Interviewer: The target is a bacterial type II toxin-antitoxin system toxin of the VapC family, possibly just one domain of it. The site we want to cover is awkward. It has loops that expose their backbone, a helix carrying acidic side chains, a lysine on a strand and only a little greasy surface. A binder has to satisfy all of that at once. Here are the two chains we start from.
Target: MRKVLIDTNMYSAFKRGNKDIVSAFQHIDYIGINIVVLAELYAGFKGSKKENSNRIELESFINSPRVHFINNDMDTADFYAQIFNSLKKKGTPIPTNDIWIAASALQNGLALFTLDKHFQYVDGLILK
Starting design, a 91-residue minibinder: MTQEELAEEIVEKKKRMLEKAEREGISPEIRENLSRLFLALEIAARSLRNPRKRVKNAGRNFVDYVRETPELASFAGELAELRRLLEEFLA

Designer: In the starting model, two binder helices do most of the work. On helix 2, N33, R36, L37, L39 and A40 face the target's loop from Q120 to I126. On helix 3, N57, R60 and N61 face the target's Q107 to G109, while Y65 and E68 reach its M1. Between the helices, the binder's R49 and R54 lie near the target's acids D75 and D78. All of this, contacts and outcomes alike, is what a structure prediction model expects, and real binding may look different.

Interviewer: The first design makes two swaps on helix 3, N57→S and E68→N. Both side chains get shorter, and one loses its charge. What happens?

Designer: The predicted effect is strongly negative, so the starting design remains the reference. There, N57 hydrogen-bonds to the backbone of the target's Q107 and packs against N108, while E68 hydrogen-bonds to the backbone of M1. With both swaps, the model no longer places the binder with confidence, so there are no new contacts to read. Serine is shorter than asparagine and may not reach as well, but the two swaps come together and the blame can't be divided.

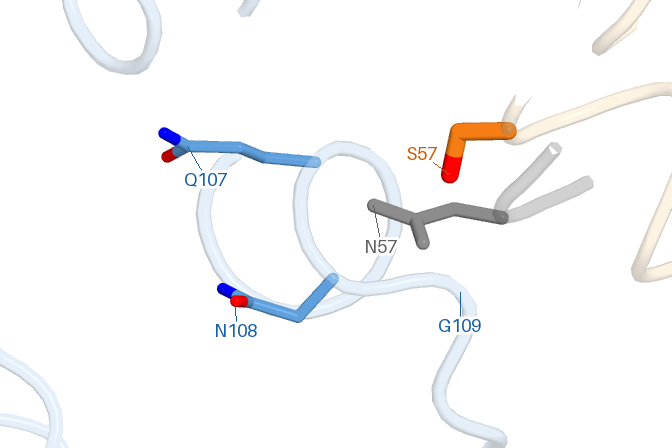
N57→S on the binder, with the old side chain in gray, the new one in orange and the target's Q107, N108 and G109 in blue. Dashes in these pictures mark polar contacts in a single prediction; a bond that most other predictions lack is treated as absent in the text.

Interviewer: Next is a single swap in the middle of helix 2, A40→K. A very small side chain becomes a long, charged one.

Designer: Computed binding goes down by a wide margin, and the reference stays. A40 sits against the target's G124, a small residue meeting a small residue. With lysine there, the predicted pose loses its confidence. The likely reason is size: a long side chain probably doesn't fit where alanine did.

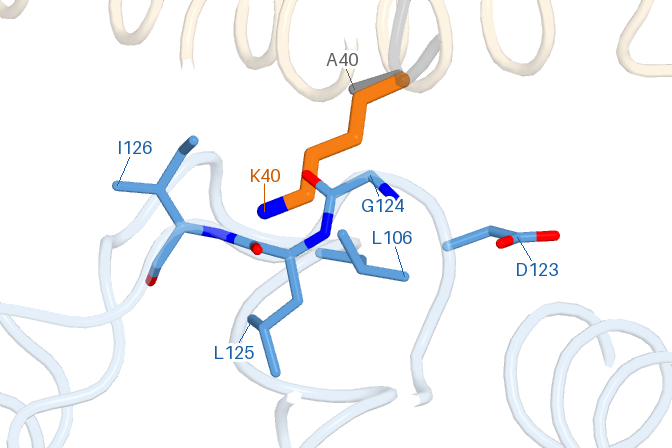
A40→K laid onto the earlier design's pose, near the target's L106, D123, G124, L125 and I126.

Interviewer: Now a pair on different helices: L37→V on helix 2 and N61→Q on helix 3. One side chain is trimmed and the other is extended.

Designer: This design is far superior by the score, and both swaps carry forward into a new reference. V37 still packs on the target's I126, and Q61 still packs on G109. The changes show up nearby: the binder's I43 now touches D123, and R60 adds a hydrogen bond to the backbone of G109. Perhaps the longer glutamine covers the glycine better, but this design alone can't say which swap matters more.

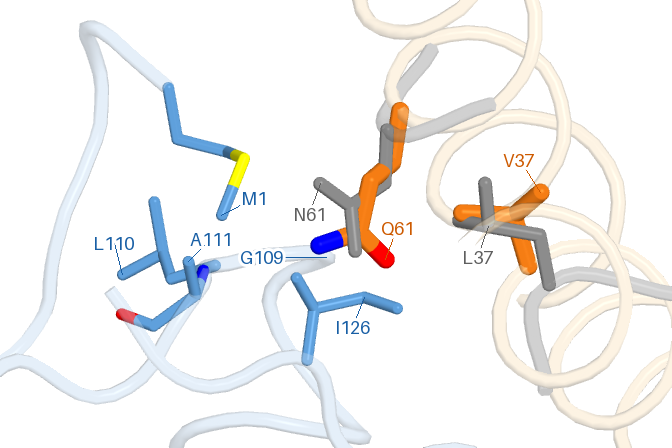
L37→V and N61→Q on the binder, with the target's M1, G109, L110, A111 and I126.

Interviewer: The following design changes R49→A in the loop between the helices and D64→M on helix 3. Both positions lose their charge.

Designer: Predicted affinity is much lower, and the reference holds. R49 forms a salt bridge with the target's D75 and packs on D78; alanine is left with only a slight touch on D78. D64 forms a salt bridge with the target's K3, where methionine can only pack. Two charge pairs disappear together, which plausibly explains the drop, though not how much each one contributes. New hydrogen bonds from Q61 to the backbone of G109 and from E68 to that of R2 don't make up for it.

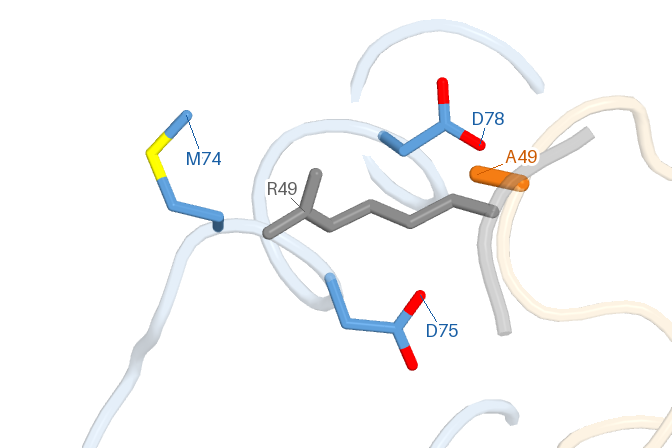
R49→A on the binder, facing the target's M74, D75 and D78.

Interviewer: Back to helix 2, with R36→T and I43→S. A long, charged residue and a greasy one both become small and polar.

Designer: Again the predicted effect is strongly negative, and neither swap is kept. R36 hydrogen-bonds to the backbone of the target's Q120, V122 and L125. T36 has none of those bonds, though it still packs on G124, L125 and I126. S43 loses the contact with D123 and only grazes Q82. The design gives up a positive charge and a greasy side chain at once, so the cause stays shared.

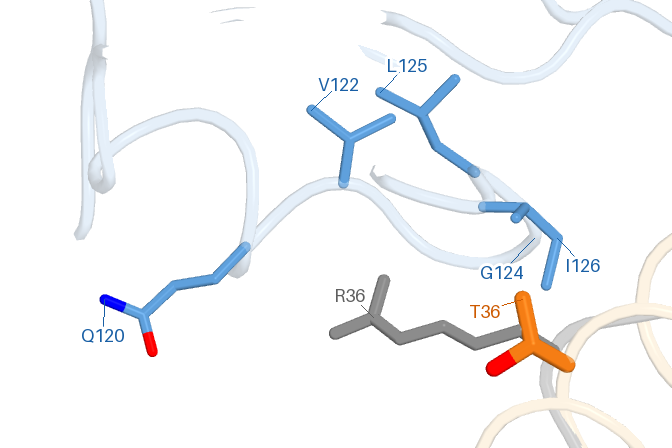
R36→T on the binder, beside the target's Q120, V122, G124, L125 and I126.

Interviewer: Then R36→V comes alone. Does a greasy side chain do any better there?

Designer: By the score it is far inferior, and the reference doesn't move. This time only position 36 changes, so the loss belongs to it. The confident pose goes, and with it any view of what valine would touch. Valine is shorter than arginine and has no charge, and either lack could be the reason.

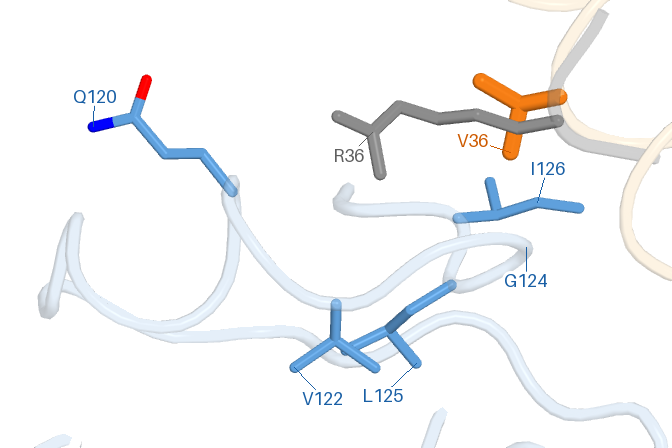
R36→V on the binder, with the target's Q120, V122, G124, L125 and I126.

Interviewer: Another single swap on helix 2: L39→H, from a greasy side chain to a polar, aromatic one.

Designer: It makes essentially no difference to the computed binding, so leucine stays in the reference. Both L39 and H39 pack on the target's D123 and G124. The binder's I43 shifts its contact from D123 to F79. This spot seems to tolerate a change of polarity, perhaps because its neighbors on the target are an acid and a glycine rather than a greasy pocket.

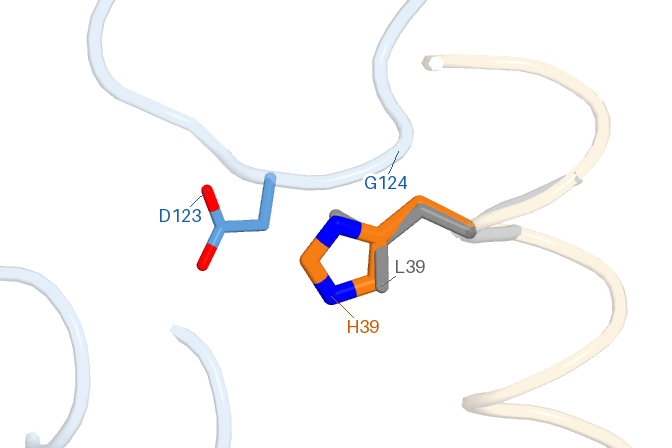
L39→H on the binder, against the target's D123 and G124.

Interviewer: In the loop there is N50→Y, a small polar side chain exchanged for a large aromatic one.

Designer: Predicted affinity is lower, and N50 is retained. Asparagine hydrogen-bonds to the target's D75, whereas tyrosine merely packs against it. The neighboring R49 also loses its salt bridge with D75, and R54 loses its packing on D78. The bulk of tyrosine probably disturbs the polar arrangement around these acids.

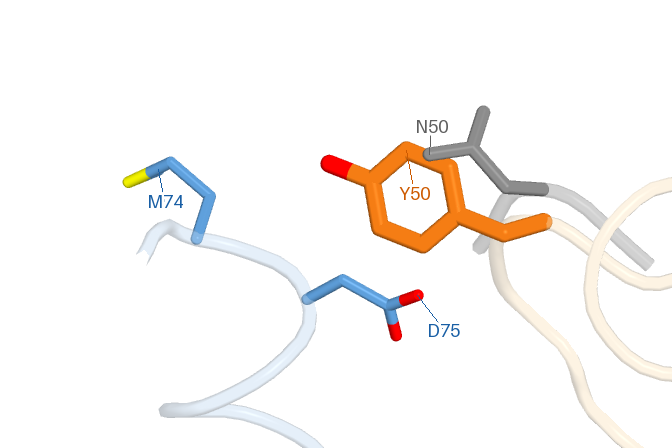
N50→Y on the binder, next to the target's M74 and D75.

Interviewer: R49→D reverses the charge at that loop position, and nothing else changes.

Designer: Computed binding goes down, plainly though not drastically, and R49 stays. The salt bridge with the target's D75 is gone, and the new aspartate sits close to D78, acid against acid. Repulsion between like charges is the natural reading.

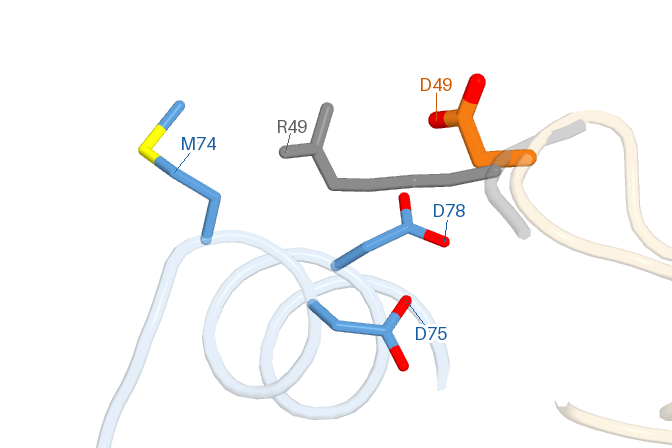
R49→D on the binder, facing the target's M74, D75 and D78.

Interviewer: Position 61 returns on its own. The swap is Q61→A, which cuts the glutamine down to almost nothing.

Designer: This one is inferior by the score, and the reference keeps its glutamine. Alanine still packs on the target's G109, but contacts around it thin out: R60 loses its hydrogen bond to the backbone of G109, R36 its packing on I126, and R54 its packing on D78. E68 gains a bond to the backbone of R2. The result suggests that the length or polarity of glutamine helps here, and it fits with N61→Q having contributed to the earlier gain.

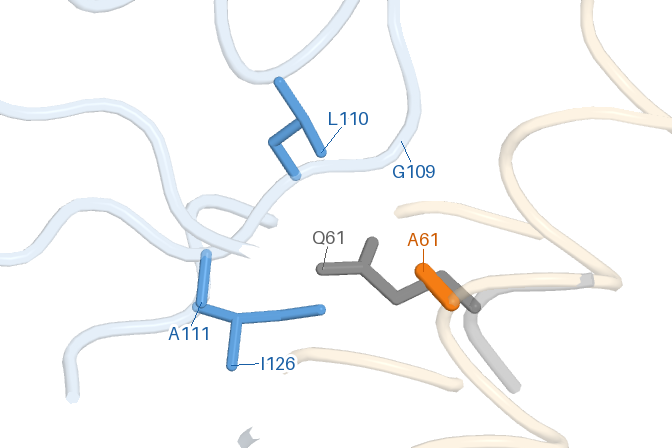
Q61→A on the binder, near the target's G109, L110, A111 and I126.

Interviewer: L39 is also tried as valine, L39→V, which is still greasy but smaller.

Designer: The predicted effect is positive, and V39 joins the reference. The listed contacts are the same as before, with the target's D123 and G124, so they don't explain the gain. A slightly smaller side chain may simply sit better there, but that is a guess.

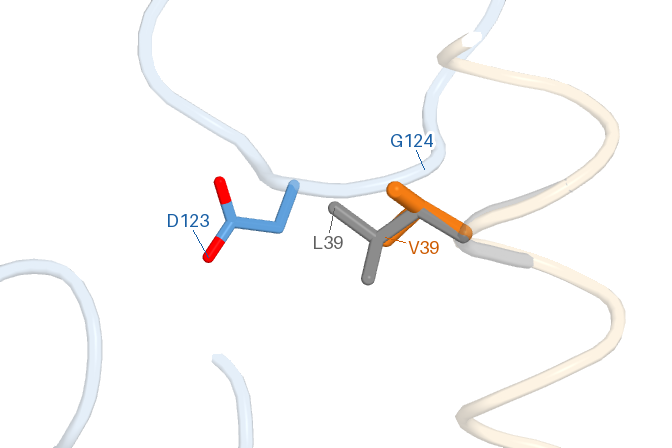
L39→V on the binder, against the target's D123 and G124.

Interviewer: Another pair follows: R49→I in the loop and D64→Y on helix 3. Both new side chains are uncharged and fairly large.

Designer: Predicted affinity falls sharply, and both original residues stay. I49 keeps only its packing on the target's D78, without the salt bridge to D75. Y64 packs on K3 but can't pair with its charge. N50 also loses its hydrogen bond to D75. As with the alanine and methionine pair, lost charge pairing is the likely reason, and again the two positions can't be separated.

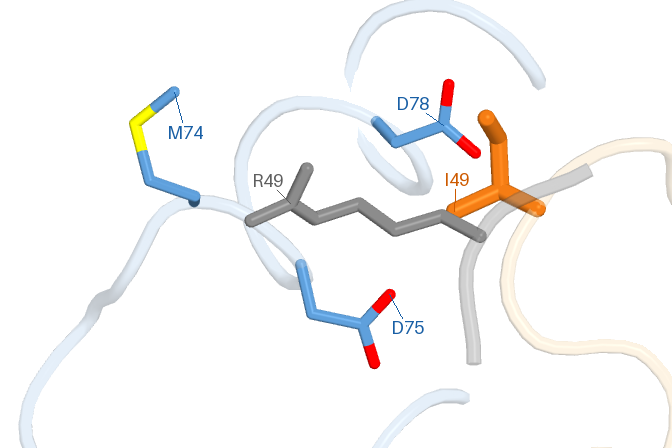
R49→I on the binder, facing the target's M74, D75 and D78.

Interviewer: R60→K on helix 3 keeps the positive charge and changes only the group that carries it.

Designer: The lysine version is inferior by the score, so R60 remains. Arginine hydrogen-bonds to the backbone of the target's N108 and G109, and lysine makes neither bond. Both sit close to the target's K3, an unfavorable pairing of like charges, so charge doesn't tell them apart. The lost hydrogen bonds are the better explanation, even though Q61 picks up one to G109.

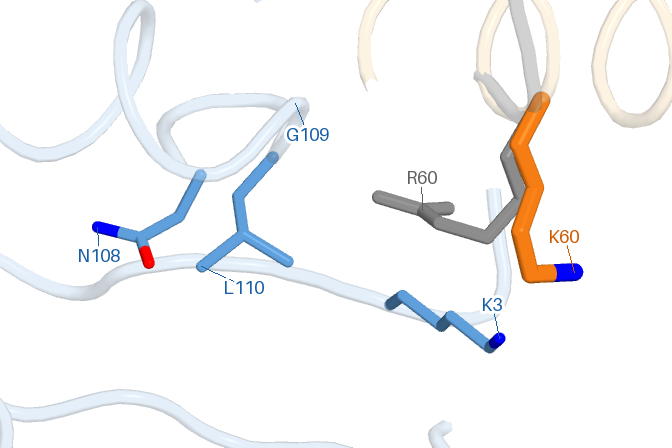
R60→K on the binder, with the target's K3, N108, G109 and L110.

Interviewer: Now R54→N, on helix 3 beside the acids. A long, charged side chain gives way to a short, neutral one.

Designer: Computed binding goes up, and N54 enters the reference. R54 has salt bridges with the target's D75 and D78; N54 has a hydrogen bond to D75 and still packs on F79. Meanwhile R49 moves its salt bridge from D75 to D78, and I43 gains contact with F79. One reading is that a second arginine isn't needed here, since R49 and a small polar partner can serve both acids.

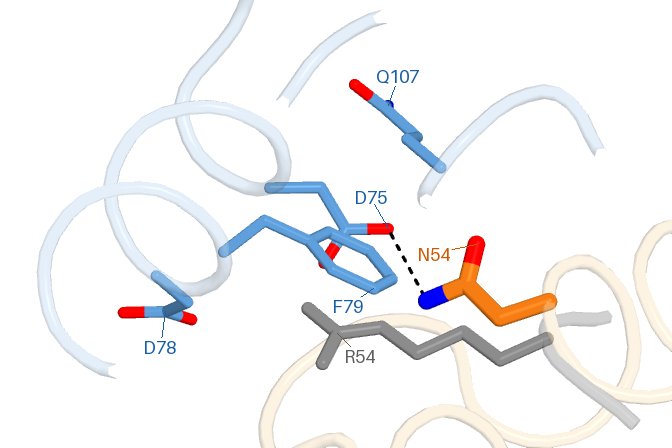
R54→N on the binder, beside the target's D75, D78, F79 and Q107.

Interviewer: The next design pairs R36→Y with N54→Q, an aromatic side chain on helix 2 and a slightly longer amide on helix 3.

Designer: The predicted effect is strongly negative, and the reference is unchanged. Q54 keeps the same contacts as N54, with the target's D75 and F79. Y36 still packs on G124 and I126 but loses every hydrogen bond to the backbone, along with the positive charge. Suspicion falls on position 36, though the pairing leaves some doubt.

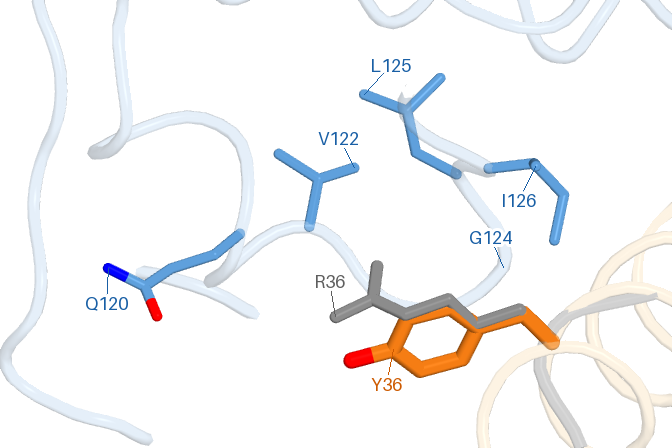
R36→Y on the binder, with the target's Q120, V122, G124, L125 and I126.

Interviewer: Last, R36→K, which keeps the charge and much of the length.

Designer: The score hardly moves, and arginine stays in the reference. K36 packs on the target's G124 and I126 without arginine's hydrogen bonds to the backbone, so those bonds can't be the whole story. What arginine and lysine share, and threonine, valine and tyrosine lack, is a positive charge. That may be what counts, although the contacts show no acid paired with it.

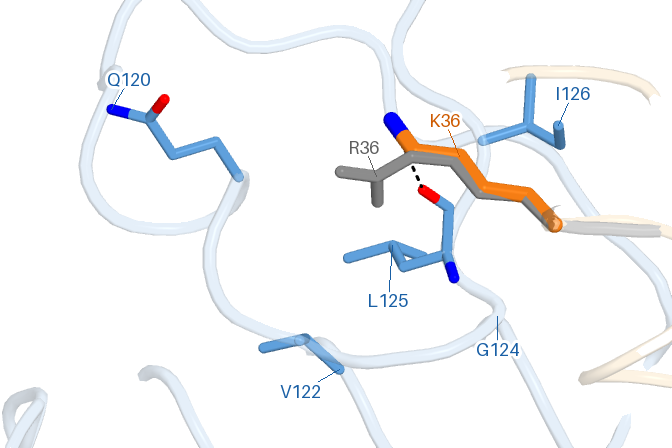
R36→K on the binder, with the target's Q120, V122, G124, L125 and I126.

Interviewer: So which design finishes on top?

Designer: The best is the reference after R54→N. It carries L37→V, L39→V, R54→N and N61→Q, and its predicted affinity is far higher than that of the starting design.
Final design: MTQEELAEEIVEKKKRMLEKAEREGISPEIRENLSRVFVALEIAARSLRNPRKNVKNAGRQFVDYVRETPELASFAGELAELRRLLEEFLA

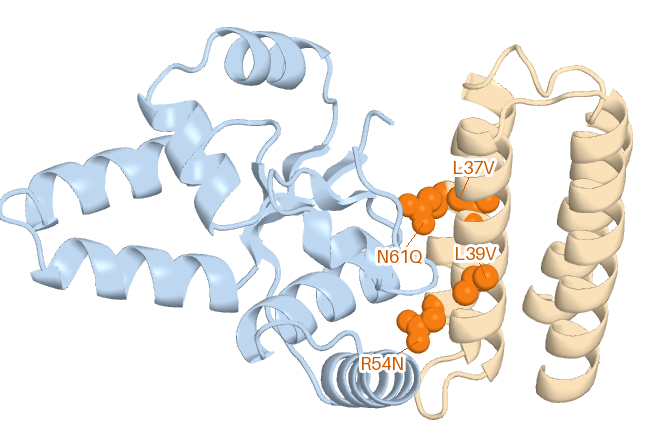
The whole final complex, with the target in pale blue, the binder in pale orange and the side chains that differ from the start as orange spheres.

Interviewer: What does this target want from a binder?

Designer: Along the target's Q120 to I126 loop, the predictions favor a positively charged side chain at position 36, arginine or lysine, and a small one at 40, where lysine fares badly. Valine does best at 39, and it sits well at 37, though there it was tried only together with N61→Q.

Facing the acids D75 and D78, they favor one arginine at 49 with small polar partners, asparagine at 50 and 54. An acid at 49 or a bulky aromatic at 50 is best avoided. Near K3, keeping D64 looks sensible, but its replacements were tried only alongside changes at R49.

Over the backbone of N108 and G109, arginine is preferred to lysine at 60, and glutamine to alanine at 61. N57 is worth keeping too, with the caution that its only swap came with one at E68. Overall, the predictions reward matching charge and size to each patch, and adding bulk or grease without regard to the neighbors tends to cost.